# Recognition of a viral metagenome peptidase by a nanobody

The target was a peptidase from a viral metagenome, possibly a single domain of it: MKTKKQILNKKVTEAFVKKNTWFSGTTRMNLGWGNGYVVIPKGHKLHGKSYDEIHNLIPSLRVNGGLTFSKDANNLDWDELPENSKDGWVVGFDTVRYGDTFERWSKENVIAEAEKLKKQLEKYV

The starting nanobody, numbered sequentially like the target, was: QVQLVETGGGLVQPGGSLRLSCTASGFTIEYYASTWYRQAPGKQRELVAVIMAQSGRTNYTDSVRGRFTISRDNTKNMVYLQMNSLKPEDTAVYYCNVQGGTSWGQGTQVTVSS

Here is the predicted structure of the unmutated complex.
Amino acid sequence: MKTKKQILNKKVTEAFVKKNTWFSGTTRMNLGWGNGYVVIPKGHKLHGKSYDEIHNLIPSLRVNGGLTFSKDANNLDWDELPENSKDGWVVGFDTVRYGDTFERWSKENVIAEAEKLKKQLEKYV
Amino acid sequence: QVQLVETGGGLVQPGGSLRLSCTASGFTIEYYASTWYRQAPGKQRELVAVIMAQSGRTNYTDSVRGRFTISRDNTKNMVYLQMNSLKPEDTAVYYCNVQGGTSWGQGTQVTVSS
């Protein structure tokens, strides 16, 4: 039986990350470890908005290279999706910009950037 | 069934051009990052170009930057590699793949020689 706290947590944004599968120590293309994402729950004002629309709604939004991904979570078969992602809206950024490196965009730093993205989206009510 | 099939390779003189194609089936290419790799004889497979899901942000290894262009046609479910100003060191088997992909196709041979 779900408690009121568990039901309320279904409406909380959640950050997650996805490893770039091309990363290896043998490639000469030095890119970030992976990409960062936030699941926006159904009912949130940003749910269903494209990444361009979100930037228009939140001109102060800052994340590496801007948002480059927005999609209905139900259309994604990603293992990295949080368990509470059903009907959510996934937005995210990448670390494949010219000048992005694994050193700057380690796993830990991608996680931190995704958490910063989450906090900015949570402030929009 | 998920499949990626590379075509368009061939023999070309230095300075020439080729366009490689990667045909995807069994999934929607737009929602995954797509890549081109190449493997020359006796060398490890190396990442050459990447195009990100949706936005289409691209990046390249320095040896091909300015000469190669990765692109995607979402309506045809295809990824391309336009290769211009080809050099003998570009000789390799070229493979496409996607983020999370676990298998490789046969690739397509590109040979640059006079």

All structures here were modeled, and every effect on binding is a prediction drawn from them rather than a measurement.

## The CDR1 and CDR2 contacts

The first mutant combined Y32K and R57W. In CDR1, Tyr32 had hydrogen-bonded to target Asp77. In CDR2, Arg57 had formed a salt bridge with target Asp94, hydrogen-bonded to the Gly65 backbone and lain against Val96 and Arg97. This binder was predicted to underperform the parent sequence. Lys32 scarcely reached Asp77, and Trp57 retained only Arg97. Losing the arginine's polar bonds was a plausible cause, although either substitution could have contributed.

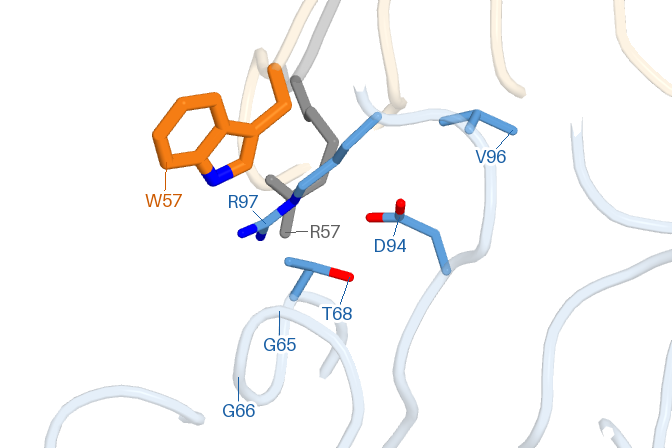
R57W, with the old side chain in gray, the new one in orange, and target residues including Gly65, Asp94, Val96 and Arg97 in blue. The close-ups each come from a single predicted structure, whose polar contacts are dashed; the text follows the consensus of the predictions, so the two can differ.

Y31D replaced a CDR1 tyrosine that rested against target Lys71. The variant was expected to bind about as well as the parent sequence and was not retained. Asp31 kept the contact and added a salt bridge, perhaps gaining little because exposed charges are already well stabilized by water.

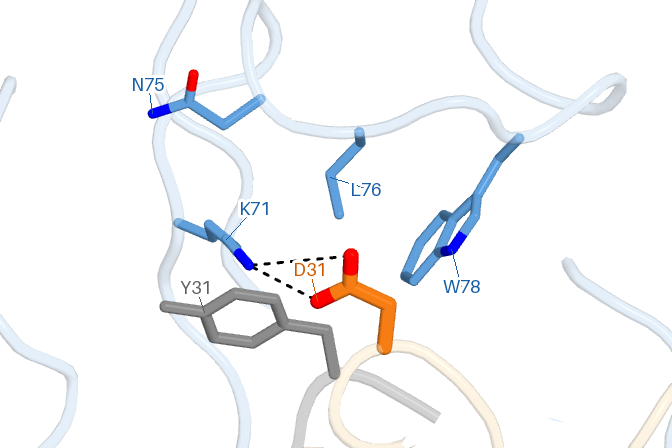
Y31D beside target Lys71, Asn75 and Leu76.

Y31D was next paired with V98L in CDR3, where Val98 only grazed target Thr21. The binder's predicted hold was essentially unchanged, and the parent sequence stayed. Asp31 again paired with target Lys71 and also touched Leu76, while Leu98 remained at the margin.

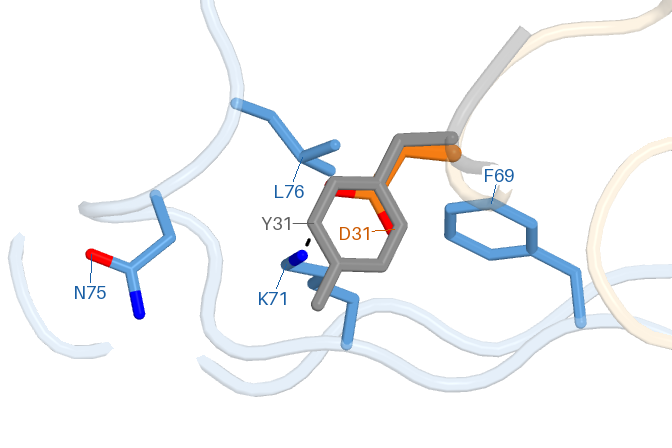
Y31D with target Phe69, Lys71, Asn75 and Leu76.

M52W enlarged a CDR2 methionine lying against target Trp22, Asp94 and Val96. With this substitution, binding was expected to weaken. Trp52 gave up target Trp22 but reached Asn35 and hydrogen-bonded to Thr68. The rigid indole may have fitted this space less comfortably than a flexible methionine.

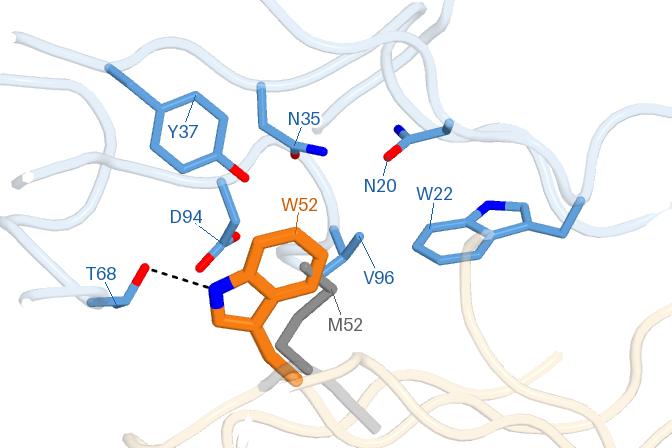
M52W among target Trp22, Asn35, Thr68, Asp94 and Val96.

Y32N removed the tyrosine bonded to target Asp77, and the accompanying G101V altered a CDR3 glycine with no lasting target contact. The predicted affinity rose, and this mutant became the parent sequence. Asn32 hydrogen-bonded to target Trp78, while Val101 stayed clear of the target. The shorter amide may have suited this loop, but an indirect effect of valine on CDR3 was also possible.

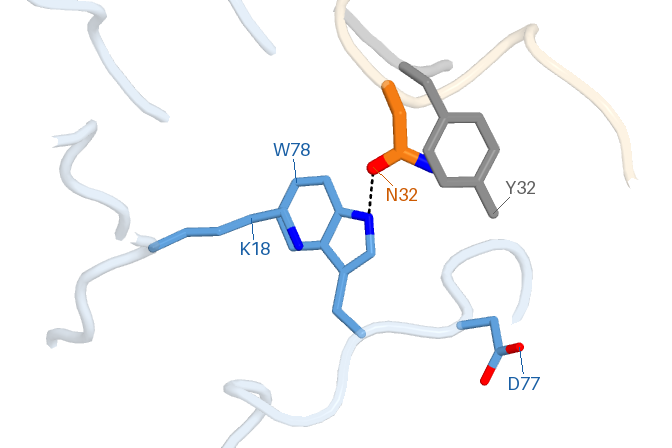
Y32N near target Asp77 and Trp78.

Y31H and A33L changed CDR1 residues that now touched target Lys71, Asn75 and Leu76 (Tyr31) and Trp22 (Ala33). This binder was predicted to match the parent sequence, which was kept. His31 hydrogen-bonded to the target's Asn75 backbone and Leu33 still met Trp22, so the same surfaces apparently remained covered.

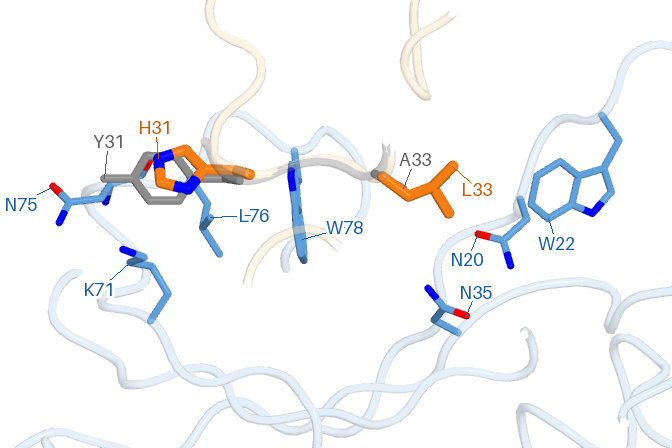
Y31H and A33L with target Trp22, Lys71, Asn75 and Leu76.

## CDR3 and the surface around target Trp22

R57I replaced the arginine paired with target Asp94. Alongside it, Q99Y replaced a CDR3 glutamine that touched target Lys18 and Thr21 and hydrogen-bonded to Asn20 and the Lys19 backbone. The variant was expected to bind far worse. Tyr99 exchanged Asn20 for target Glu80, and Ile57 touched only Arg97. The lost arginine bonds were again suspect, though the tyrosine could have shared the blame.

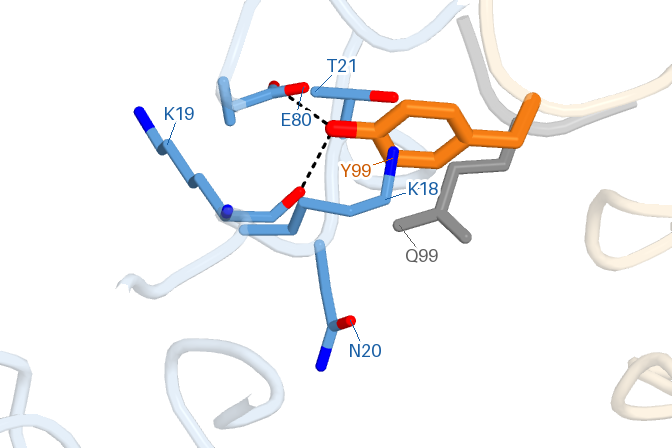
Q99Y with target Lys18, Lys19, Asn20, Thr21 and Glu80.

T35D in CDR1 and V50Y in CDR2 both altered residues resting on target Trp22. The binder's modeled hold was much weaker. Asp35 left the indole for a hydrogen bond to target Thr21, and Tyr50 extended to Met29, Leu31 and Val96. Binder Arg57 lost its Gly65 bond and its packing against Asp94 and Val96, suggesting crowding, though a charge near the indole may also have been costly.

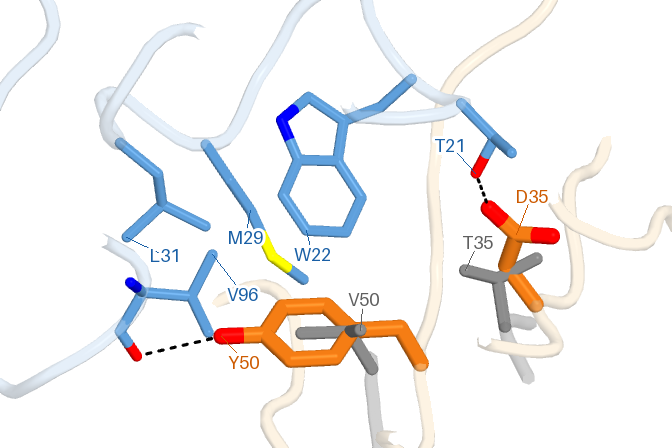
V50Y and T35D around target Thr21, Trp22, Met29, Leu31 and Val96.

G100D added a side chain in CDR3, where glycine had hardly touched target Thr21. Binding was expected to strengthen, and the substitution joined the parent sequence. Asp100 formed a salt bridge with target Lys18, which apparently outweighed repulsion from the nearby Glu80.

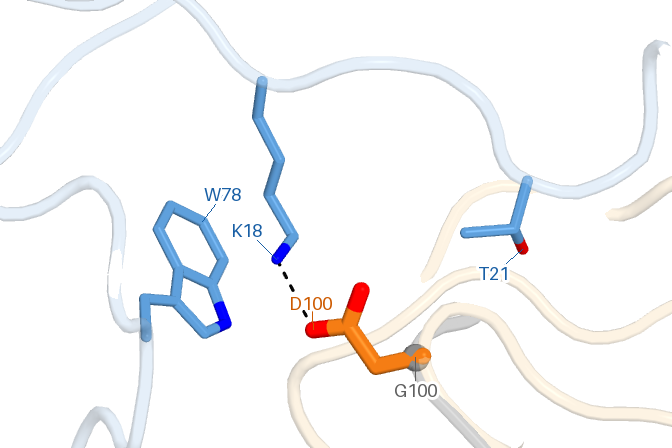
G100D with target Lys18, Thr21 and Trp78.

Q99W replaced the neighboring glutamine, which lay against target Lys18 and Thr21 and bonded to the Lys19 backbone. The predicted affinity fell. Trp99 preserved those interactions and spread onto target Asn20 and Asn35, so its contacts did not explain the decline. A large ring may simply have suited this polar patch poorly.

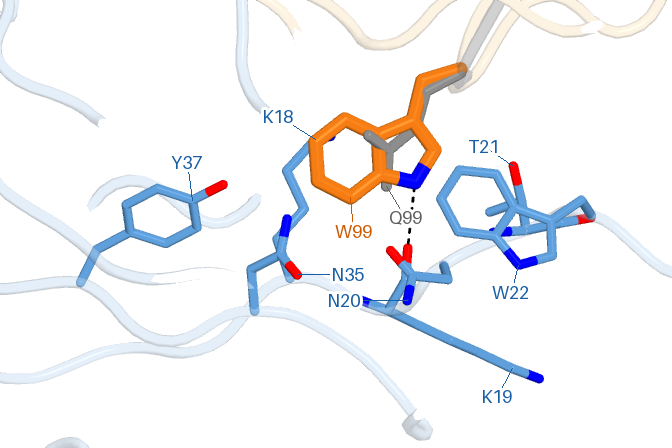
Q99W against target Lys18, Lys19, Asn20, Thr21 and Asn35.

V50Y was then made alone, replacing a valine that touched target Trp22 and Val96. This binder was predicted to fall far short of the parent sequence. Tyr50 reached target Met29 and Leu31 and bonded to the Val96 backbone, but lost Trp22. Binder Arg57 again lost its Gly65 bond and Asp94 packing. Tyrosine alone thus sufficed for a large penalty, probably by displacing its neighbors.

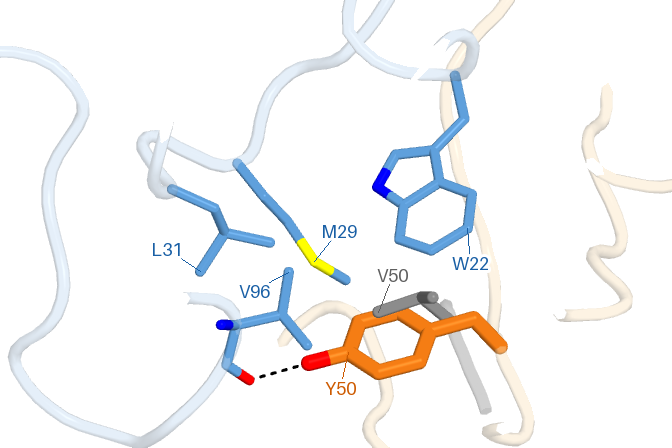
V50Y among target Trp22, Met29, Leu31 and Val96.

Y31F removed the hydroxyl from the CDR1 ring lying on target Lys71, Asn75 and Leu76. The variant was expected to bind about equally and was not adopted. Phe31 touched the same residues, suggesting that the hydroxyl contributed little.

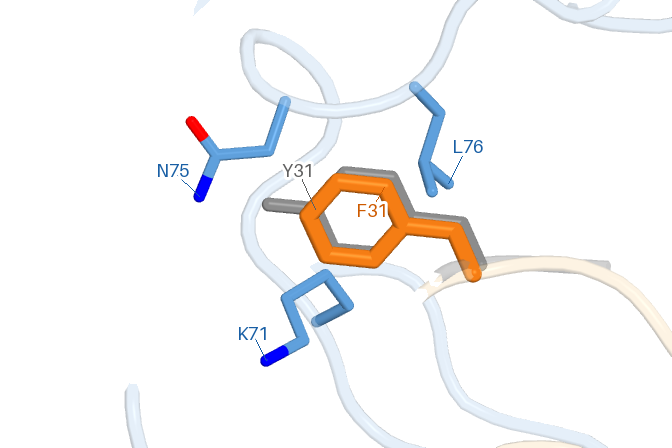
Y31F against target Lys71, Asn75 and Leu76.

E30W replaced a CDR1 glutamate that only brushed target Lys71, while D100N neutralized the aspartate paired with target Lys18. The binder's predicted hold was weaker. Trp30 remained peripheral, and Asn100 hydrogen-bonded to Lys18 and, through its backbone, to target Thr21. The missing salt bridge was the likelier cause, though the substitutions were not separated.

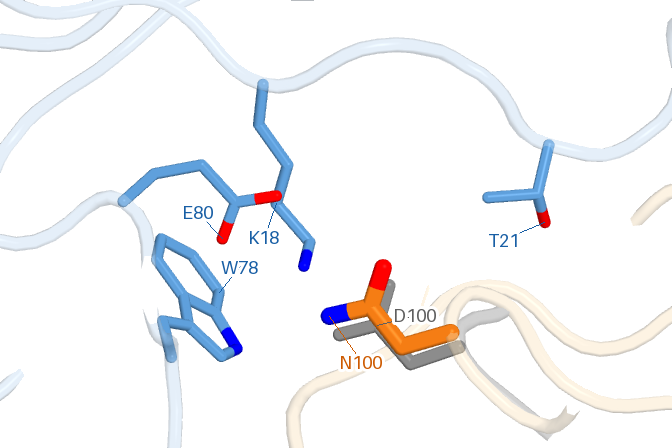
D100N with target Lys18, Thr21 and Glu80.

## CDR2 and the target strand from Thr68 to Lys71

A53P and Q54D changed adjacent CDR2 residues. Ala53 had no persistent target contact, whereas Gln54 touched target Tyr51, Phe69 and Ser70 and bonded to the Ser70 backbone. Binding was expected to strengthen, and both entered the parent sequence. Pro53 met Phe69, Asp54 added a salt bridge to target Lys71, and binder Ser55 gained a backbone-to-backbone bond with Thr68. Proline may have steadied the loop against the strand, but neither substitution could be credited alone.

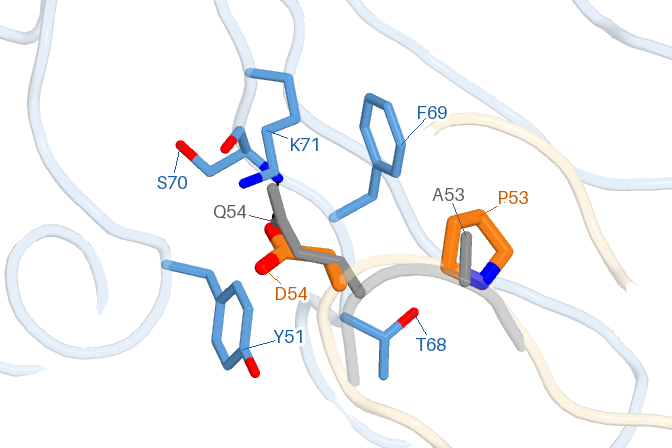
Q54D and A53P beside target Tyr51, Thr68, Phe69, Ser70 and Lys71.

M52S shortened the methionine, which now lay against target Asp94 and Val96. The predicted affinity dropped. Ser52 made no lasting contact, presumably leaving unfilled the space that methionine had occupied.

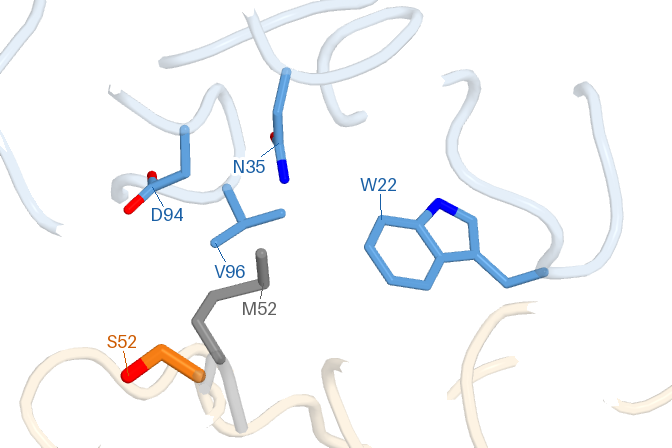
M52S near target Trp22, Asn35, Asp94 and Val96.

D54R and D100L removed the aspartates paired with target Lys71 and Lys18, respectively. This binder was predicted to underperform the parent sequence by a wide margin. Arg54 kept its bond to the target's Ser70 backbone but brought positive charge near Lys71, and Leu100 scarcely reached Lys18. Repulsion at one site and lost attraction at the other plausibly combined.

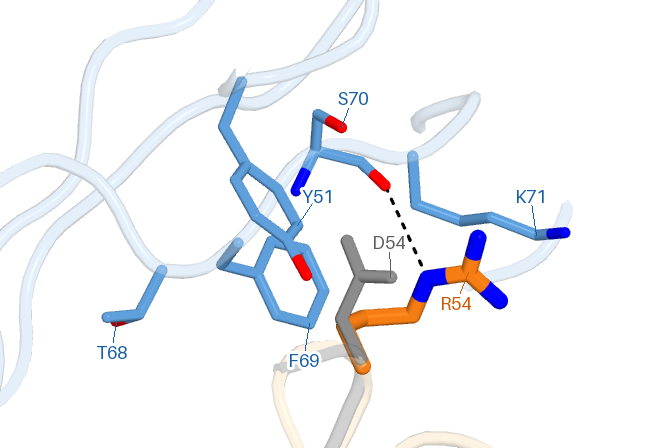
D54R with target Tyr51, Phe69, Ser70 and Lys71.

D54I replaced only the aspartate that engaged target Tyr51, Phe69, Ser70 and Lys71. The variant was expected to bind about as well, and the parent sequence stood. Ile54 lost the salt bridge and backbone bond but stayed against Tyr51 and Phe69. Nonpolar packing on these rings may have compensated, so a negative charge did not appear essential.

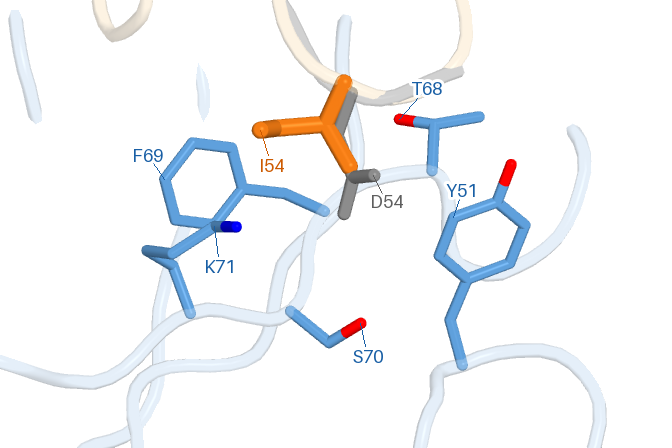
D54I with target Tyr51, Phe69, Ser70 and Lys71.

P53T replaced the proline on target Phe69, and S55E replaced the serine that lay on target Thr68 and bonded to its backbone. The binder's modeled hold was weaker. Thr53 still met Phe69, but Glu55 lost Thr68 and only grazed target Tyr51. Binder Asp54 also lost its Ser70 bond, suggesting that one or both substitutions had shifted the loop off the strand.

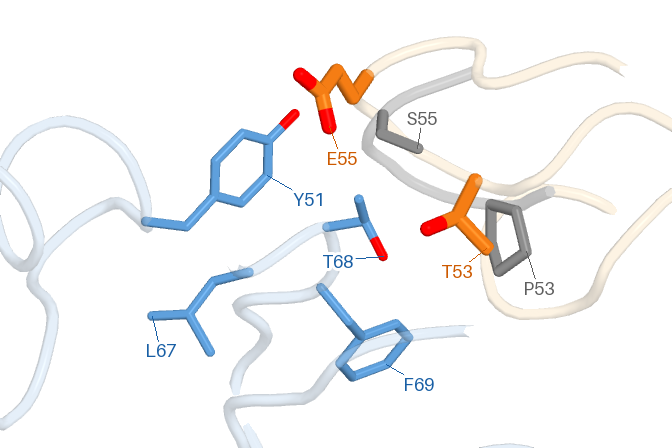
P53T and S55E near target Tyr51, Thr68 and Phe69.

## The interface as a whole

The best design carried Y32N, A53P, Q54D, G100D and G101V. Its interface was modeled with confidence, and it was predicted to bind far better than the starting nanobody.

Its sequence was: QVQLVETGGGLVQPGGSLRLSCTASGFTIEYNASTWYRQAPGKQRELVAVIMPDSGRTNYTDSVRGRFTISRDNTKNMVYLQMNSLKPEDTAVYYCNVQDVTSWGQGTQVTVSS

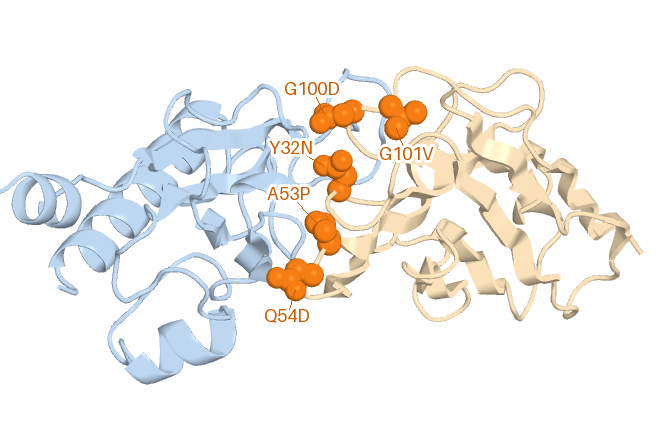
The final complex, with the target in pale blue, the binder in pale orange and side chains that differ from the start as orange spheres.

The predictions favored modestly sized side chains around target Trp22 and Val96, supplied by binder Ala33, Thr35, Leu47, Val50 and Met52. Val50 and Met52 had the clearest support. Arg57, linked to target Asp94 and Gly65, appeared worth keeping, although it was never changed alone.

Along the target strand, the favored CDR2 had Pro53 on Phe69, a small Ser55 against Thr68, and either aspartate or isoleucine at position 54. In CDR3, the predictions favored a slender, polar Gln99 and an acidic Asp100 facing target Lys18. Binder Asn32, bonded to target Trp78, was favored in company with Val101, while position 31 tolerated varied side chains.

The predictions argued against tyrosine at binder position 50, tryptophan or serine at 52, and large rings at 99. Less certainly, they disfavored a positive residue at 54 and loss of the charge at 57 or 100. Added bulk often made new contacts without improving predicted binding, especially where it disturbed its neighbors.